# A minibinder for the acidic face of a lipoyl-binding domain

An acidic protein surface poses an awkward chemical problem. Its carboxylates attract positive side chains, but they are already well served by water, and a binder that covers them has to replace the interactions it takes away. The site here, on a lipoyl-binding domain-containing protein from Vagococcus, mixed aspartates and glutamates with exposed backbone and a few nonpolar side chains.

Target sequence: MKKLVGKYFWIKQEDEGYRIGLTNRGQDDLGTISFLSLPRVGEELEVNESFADVESDKTVTELLTPLAGTVAAINEEALDDPTVANAKNEDFAWLMVLNGVDKKDFEAL

The starting design was a helical minibinder of 87 residues: SLEAKLARLQRRLAEEEMDEEEEEEIEEIEEEAQAVYQLAQANGNDPELMRAYYALQARVPRRLRNIYRRRRRLKRNIARVRAAMAQ

The predicted pose of the binder on its target:
Amino acid sequence: MKKLVGKYFWIKQEDEGYRIGLTNRGQDDLGTISFLSLPRVGEELEVNESFADVESDKTVTELLTPLAGTVAAINEEALDDPTVANAKNEDFAWLMVLNGVDKKDFEAL
Amino acid sequence: SLEAKLARLQRRLAEEEMDEEEEEEIEEIEEEAQAVYQLAQANGNDPELMRAYYALQARVPRRLRNIYRRRRRLKRNIARVRAAMAQ
Repeated sequence: MKKLVGKYFWIKQEDEGYRIGLTNRGQDDLGTISFLSLPRVGEELEVNESFADVESDKTVTELLTPLAGTVAAINEEALDDPTVANAKNEDFAWLMVLNGVDKKDFEAL
Repeated sequence: SLEAKLARLQRRLAEEEMDEEEEEEIEEIEEEAQAVYQLAQANGNDPELMRAYYALQARVPRRLRNIYRRRRRLKRNIARVRAAMAQ
């Protein structure tokens, strides 16, 4: 199940957790990304906590997590080449996977 | 509380250890890479400039680049929390 959340995100419920990535609309709002930071695998995040920095031709901003959880994976390709986060196929523009997410929190989004 | 958030962020930053001279060197490379990237975009993503951008990024080992970038984010978040606490 996939949900669109806030300005920037799609969230997919998967067998191994919740994948969070950038919608094409979110990418357009951010601009052409040139710098991206992501958390370390294993970090615990609270809802609305800043988990990523984005620098682009338009702005410098932070991304806030819509869900609390523990970082299970991050998109290493996007760290090597930030244009991956601007991919037209939104599935390639994923940022992180969270586990330990309360399913009710996802359902309430 | 802002105080609890500041303490947690400061602890996280301390866990992302990096030598001061090494961090300064990486910062210079990252800044040059961003400047080259912006120039490439201004010139229609000129292939030579994009190759220079990727070459600059490759000068920093992936592990160190990721530590540097997380440290940069943590420092910025700490500064914002401190500014909010001063209000």

Structures and outcomes alike were computed rather than measured, with each effect derived by comparing predicted interfaces. In each trial, a script made a mutation in the incumbent, the best design up to that point.

## Helices 3 and 4 and the target's strands

The first trial, R73L, changed an arginine in binder helix 4 that hydrogen-bonded to target Ser37 and lay against Phe51, Ala52 and Asp53. With this mutation, predicted association with the target deteriorated sharply. The variant had no reliable pose, so its contacts could not be read. Leucine has neither arginine's reach nor its charged, hydrogen-bonding tip, and this polar site probably needed some of those features.

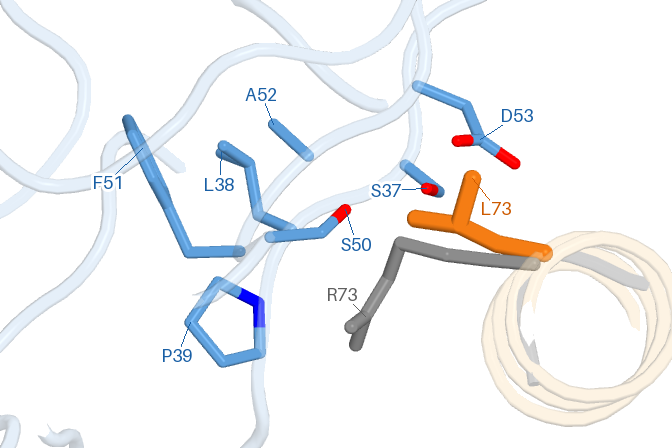
R73L laid onto the earlier design's pose, with the old side chain gray, the new one orange, and target residues including Ser37, Phe51 and Asp53 blue. In every panel, a dashed line is a polar contact in that particular model; the text follows the consensus of the predictions, so the two can differ.

R73P replaced the same binder arginine, with its hydrogen bond to target Ser37 and its packing along Phe51 to Asp53. The variant's predicted binding underperformed the incumbent's. Again the binder could not be placed with confidence. Proline removes the charged group and tends to disrupt a helix, either of which could account for the loss, though neither explains why it was milder than with leucine.

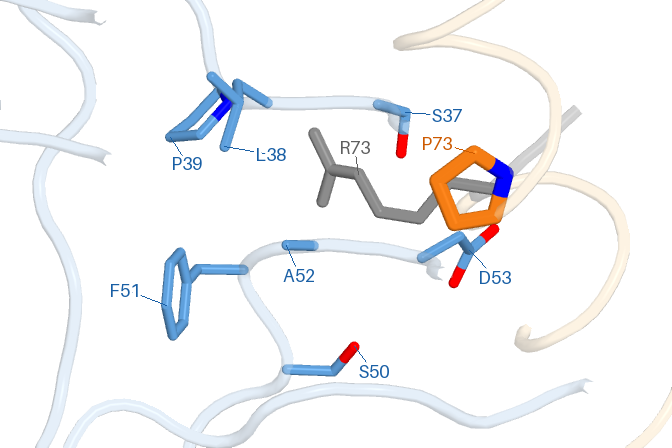
R73P laid onto the earlier design's pose, beside target Ser37 to Pro39 and Ser50 to Asp53.

Q57H altered a glutamine in binder helix 3 that had no consistent contact with the target. Predicted affinity showed a large improvement, and the variant became the incumbent. His57 itself only grazed target Glu55. Elsewhere, binder Tyr37 gained a hydrogen bond to the backbone of target Thr59 and packing against Val60, while binder Glu16 settled against target Arg40. The histidine may have helped by shifting how the whole binder sat, since its own contact seemed too light to explain the gain.

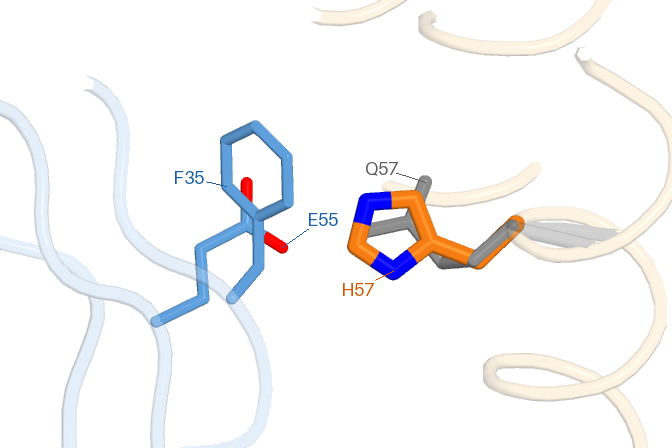
Q57H near target Phe35 and Glu55, with the old binder laid onto the new pose.

R80G, made with His57 now in place, removed a binder helix 4 side chain that formed a salt bridge with target Glu62. Modelled association weakened greatly. Gly80 had no lasting target contact, and the losses spread: binder Tyr37 let go of target Val60 and the Ser56 backbone, and binder Glu16 no longer rested against target Arg40. The missing salt bridge and glycine's tendency to loosen helices could both have contributed.

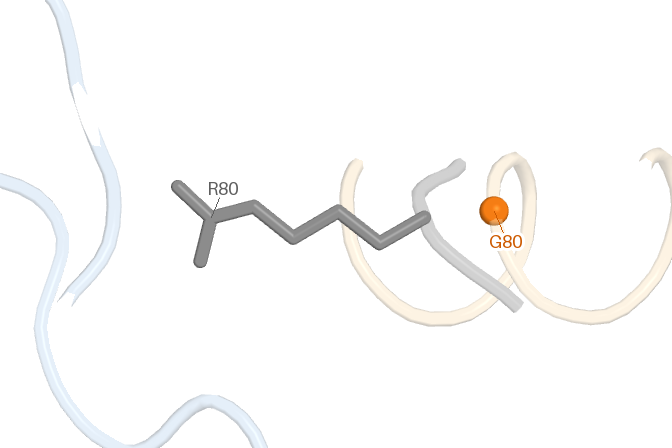
R80G with the old binder laid onto the new pose and no target residue close enough to draw.

R73K returned to binder Arg73, which now lay along target Ser50, Phe51 and Ala52 and hydrogen-bonded to the Phe51 backbone. The variant's computed binding fell far short of the incumbent's, and no trustworthy pose emerged. Lysine kept the positive charge, so charge alone appeared insufficient. Together with leucine and proline, it suggested a need for arginine's flat guanidinium group, which can lie against a surface while donating hydrogen bonds in several directions.

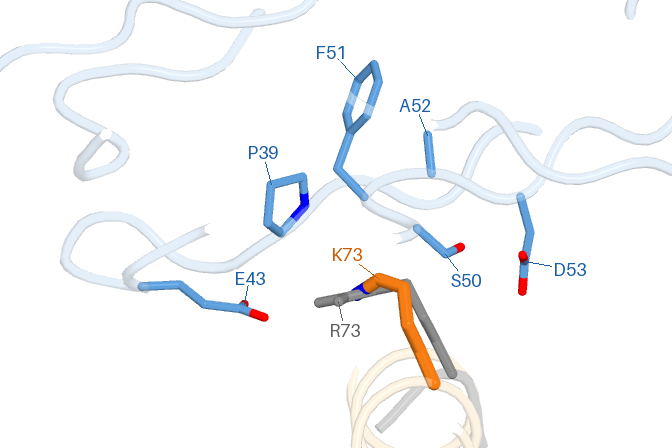
R73K with target Pro39, Glu43 and Ser50 to Asp53.

## Helix 1, the adjoining loop and the face of helix 4

R12D reversed a charge in binder helix 1, where Arg12 packed against and salt-bridged to target Glu43 but also sat near the positive target Arg40. Predicted affinity showed no real departure from the incumbent, which was retained. Asp12 now faced a like charge in target Glu43, but binder Glu15 gained a salt bridge to target Arg40, and binder Arg70 no longer sat close to that arginine. These changes may have roughly cancelled.

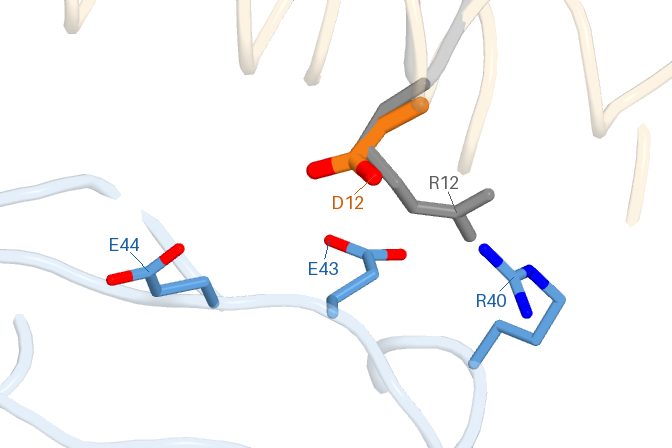
R12D with target Arg40, Glu43 and Glu44.

R69V changed a binder helix 4 arginine that rested on target Phe35 and formed a salt bridge with Glu55. With this mutation, predicted association improved greatly, and Val69 joined His57 in the incumbent. The valine kept the contact with target Phe35 and also packed against Ser37 and Asp53, while binder Arg62 lost its packing against target Asp80. A compact nonpolar side chain probably fitted these strands more closely than a long, flexible one, covering the aromatic ring well enough to outweigh the lost salt bridge.

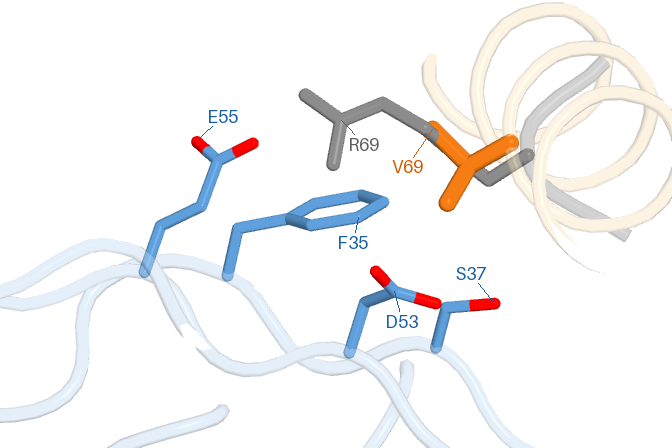
R69V with target Phe35, Ser37, Asp53 and Glu55.

N77I, two turns along the same helix, replaced a binder asparagine that hydrogen-bonded to the backbone of target Ser50. The variant's modelled binding underperformed the incumbent's by a wide margin. Ile77 leaned on target Glu49, and contacts shifted around binder Arg8, Tyr37 and Arg73. Isoleucine's side chain cannot form hydrogen bonds, so the likely cost was trading a backbone interaction for hydrocarbon beside a carboxylate.

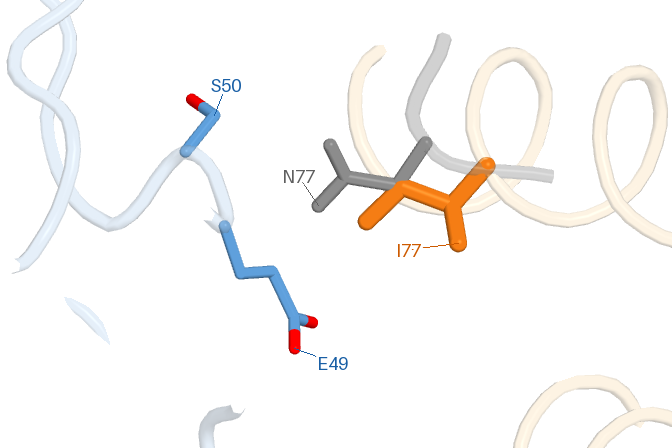
N77I with target Glu49 and Ser50.

R8E reversed the charge of binder Arg8 in helix 1, which had salt bridges to target Glu46 and Glu49, lay against Glu44 and hydrogen-bonded to its backbone. Computed affinity was essentially unchanged, and the incumbent stayed. Glu8 sat near the like-charged target Glu44, but binder Lys5 took over the backbone hydrogen bond and moved its salt bridge from target Glu46 to Glu49. This neighbour probably compensated for the arginine.

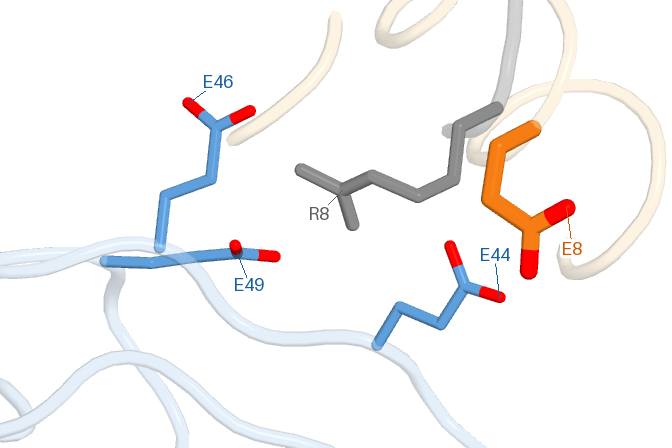
R8E with target Glu44, Glu46 and Glu49.

E17R changed a binder loop glutamate that had no persistent contact with the target. Predicted association seemed to hold, and the mutation was not kept. Arg17 found no steady partner either, suggesting that extra positive charge did little for this acidic target when it reached nothing.

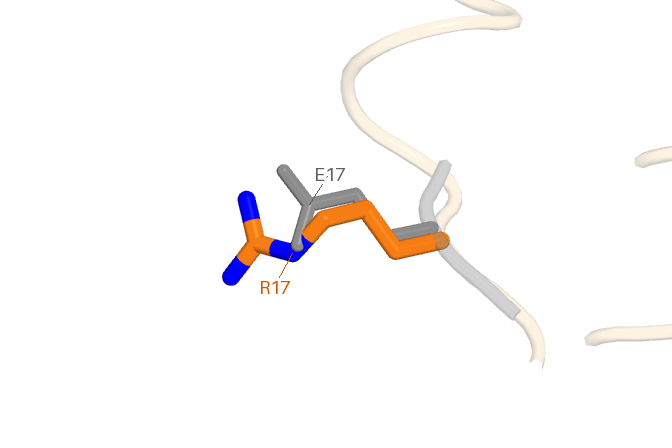
E17R, with no target residue near enough to be shown.

R72P replaced a binder helix 4 arginine that only brushed target Glu55. The variant was predicted to bind far more weakly than the incumbent. Pro72 made no stable contact, and binder Glu16 lost its packing and salt bridge with target Arg40, although binder Arg62 gained a salt bridge to target Asp80. The arginine's faint contact could hardly explain the drop. More likely, proline distorted the helix between binder Val69 and Arg73.

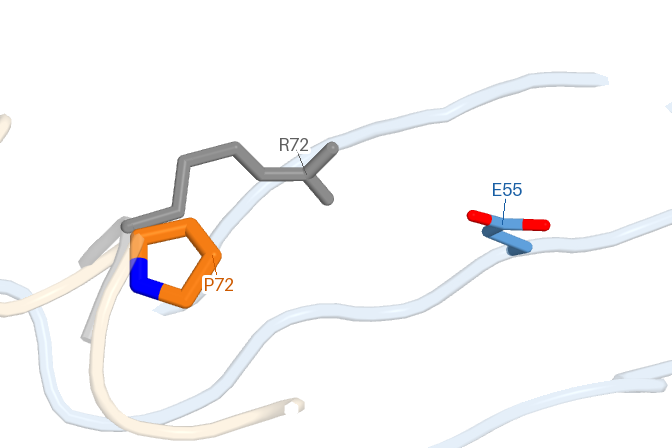
R72P with target Glu55.

## The tyrosines of helices 2 and 3

Y37I changed Tyr37 in binder helix 2, which hydrogen-bonded to the backbone of target Ser56 and Thr59 and nestled against Thr59 and Val60. Predicted affinity declined from the incumbent's. Ile37 had no dependable target contact, probably because it was too short to reach this loop and lacked a hydroxyl for its backbone.

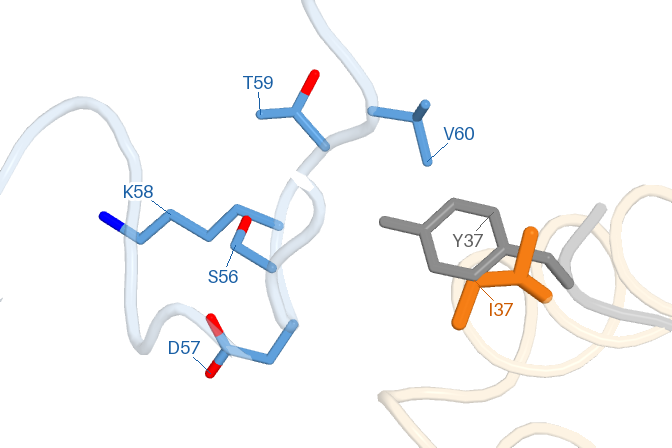
Y37I with target Ser56 to Val60.

Y37N put a small polar residue in place of the same binder tyrosine, the partner of target Ser56, Thr59 and Val60. Modelled association deteriorated here too. Asn37 made only glancing contact with target Val60. Since neither a nonpolar nor a polar substitute sufficed, tyrosine's combination of length, ring and hydroxyl seemed to matter.

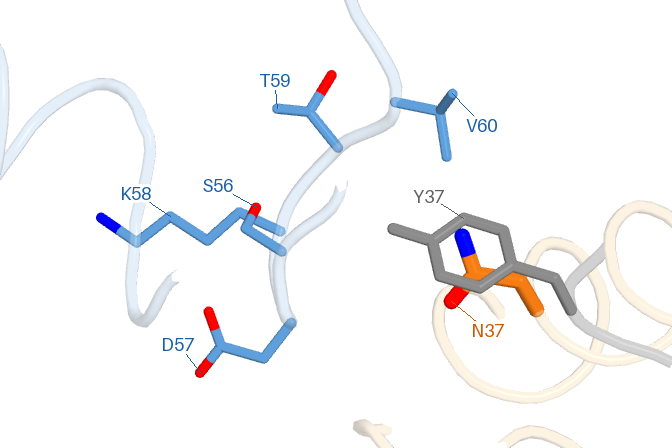
Y37N with target Ser56 to Val60.

Y54A trimmed a tyrosine in binder helix 3 that rested against target Ser34. The variant's predicted binding paralleled that of the incumbent, which remained in place. Ala54 had no regular contact with the target, so the ring's touch on a small polar residue had apparently contributed little.

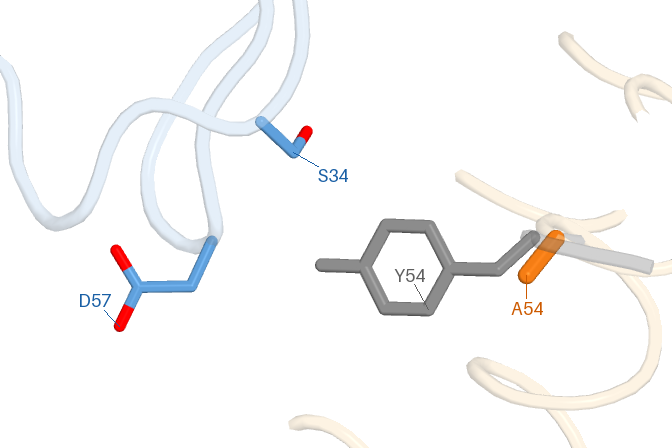
Y54A with target Ser34 and Asp57.

## Around target Arg40

E16A removed the binder loop glutamate that packed against target Arg40 and formed a salt bridge with it. Computed affinity stayed about level, and the incumbent was kept. Ala16 lost steady touch with the target, while binder Arg8 gained a salt bridge to target Glu44 and binder Asn66 met target Phe35, among other shifts. Either these made up the difference or the original salt bridge was worth little.

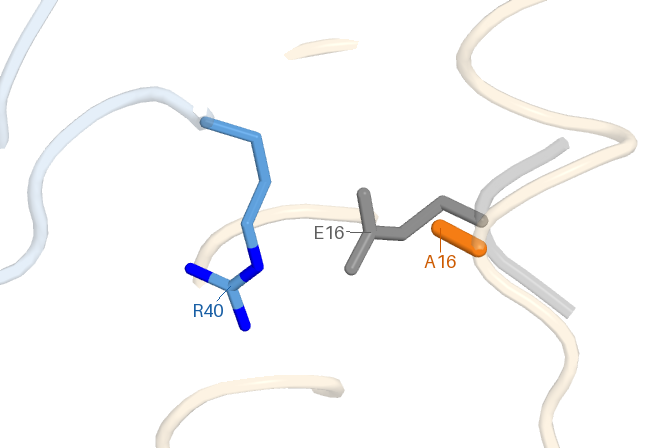
E16A with target Arg40.

R12Y revisited binder Arg12, still paired with target Glu43 and close to target Arg40. With this mutation, predicted association seemed to hold, leaving the incumbent unchanged. Tyr12 lay against target Glu43 and hydrogen-bonded to the Glu44 backbone, a bond that binder Arg8 gave up. With arginine, aspartate and tyrosine faring alike, position 12 appeared to make few chemical demands.

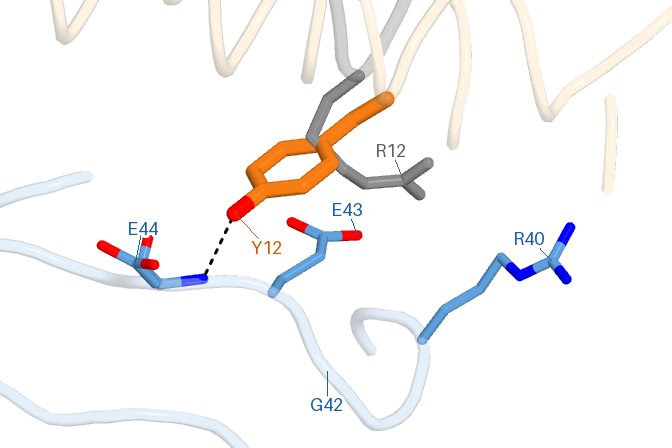
R12Y with target Arg40, Gly42, Glu43 and Glu44.

## The interface as a whole

The best design carried Q57H and R69V. Its interface was modelled with confidence, and its predicted binding was far better than that of the starting design.

Final sequence: SLEAKLARLQRRLAEEEMDEEEEEEIEEIEEEAQAVYQLAQANGNDPELMRAYYALHARVPRRLRNIYVRRRRLKRNIARVRAAMAQ

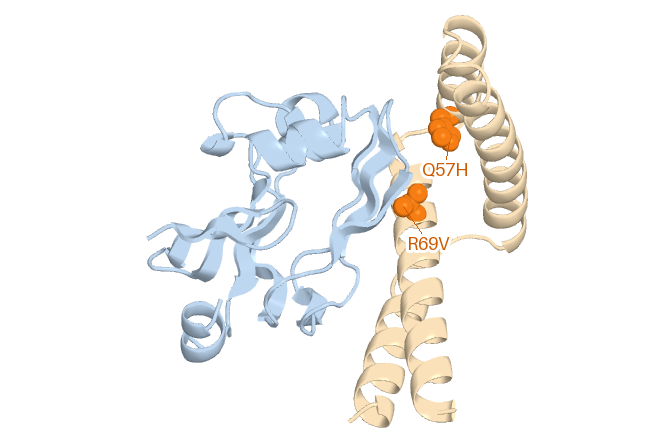
The whole final complex, with the target pale blue, the binder pale orange, and the side chains that differ from the start as orange spheres.

The predictions favored an interface carried by binder helix 4: a compact nonpolar valine at 69 against target Phe35, arginine at 73 reaching target Ser37, Asp53 and nearby backbone, a hydrogen-bonding asparagine at 77 for the backbone of target Ser50, and arginine at 80 for target Glu62. Binder Arg76 also bridged to target Asp53 and Glu62, but its importance was not tested. Beyond that helix, they favored a tyrosine at binder position 37 to reach the target loop around Thr59, and histidine over glutamine at binder position 57, perhaps for an indirect reason.

Binder positions 8, 12, 16, 17 and 54 tolerated the mutations tried, even some that removed salt bridges. What the predictions argued against was proline or glycine in helix 4, lysine or leucine as a stand-in for binder Arg73, and the loss of the side chains at binder positions 37 and 77 that hydrogen-bonded to the target's backbone.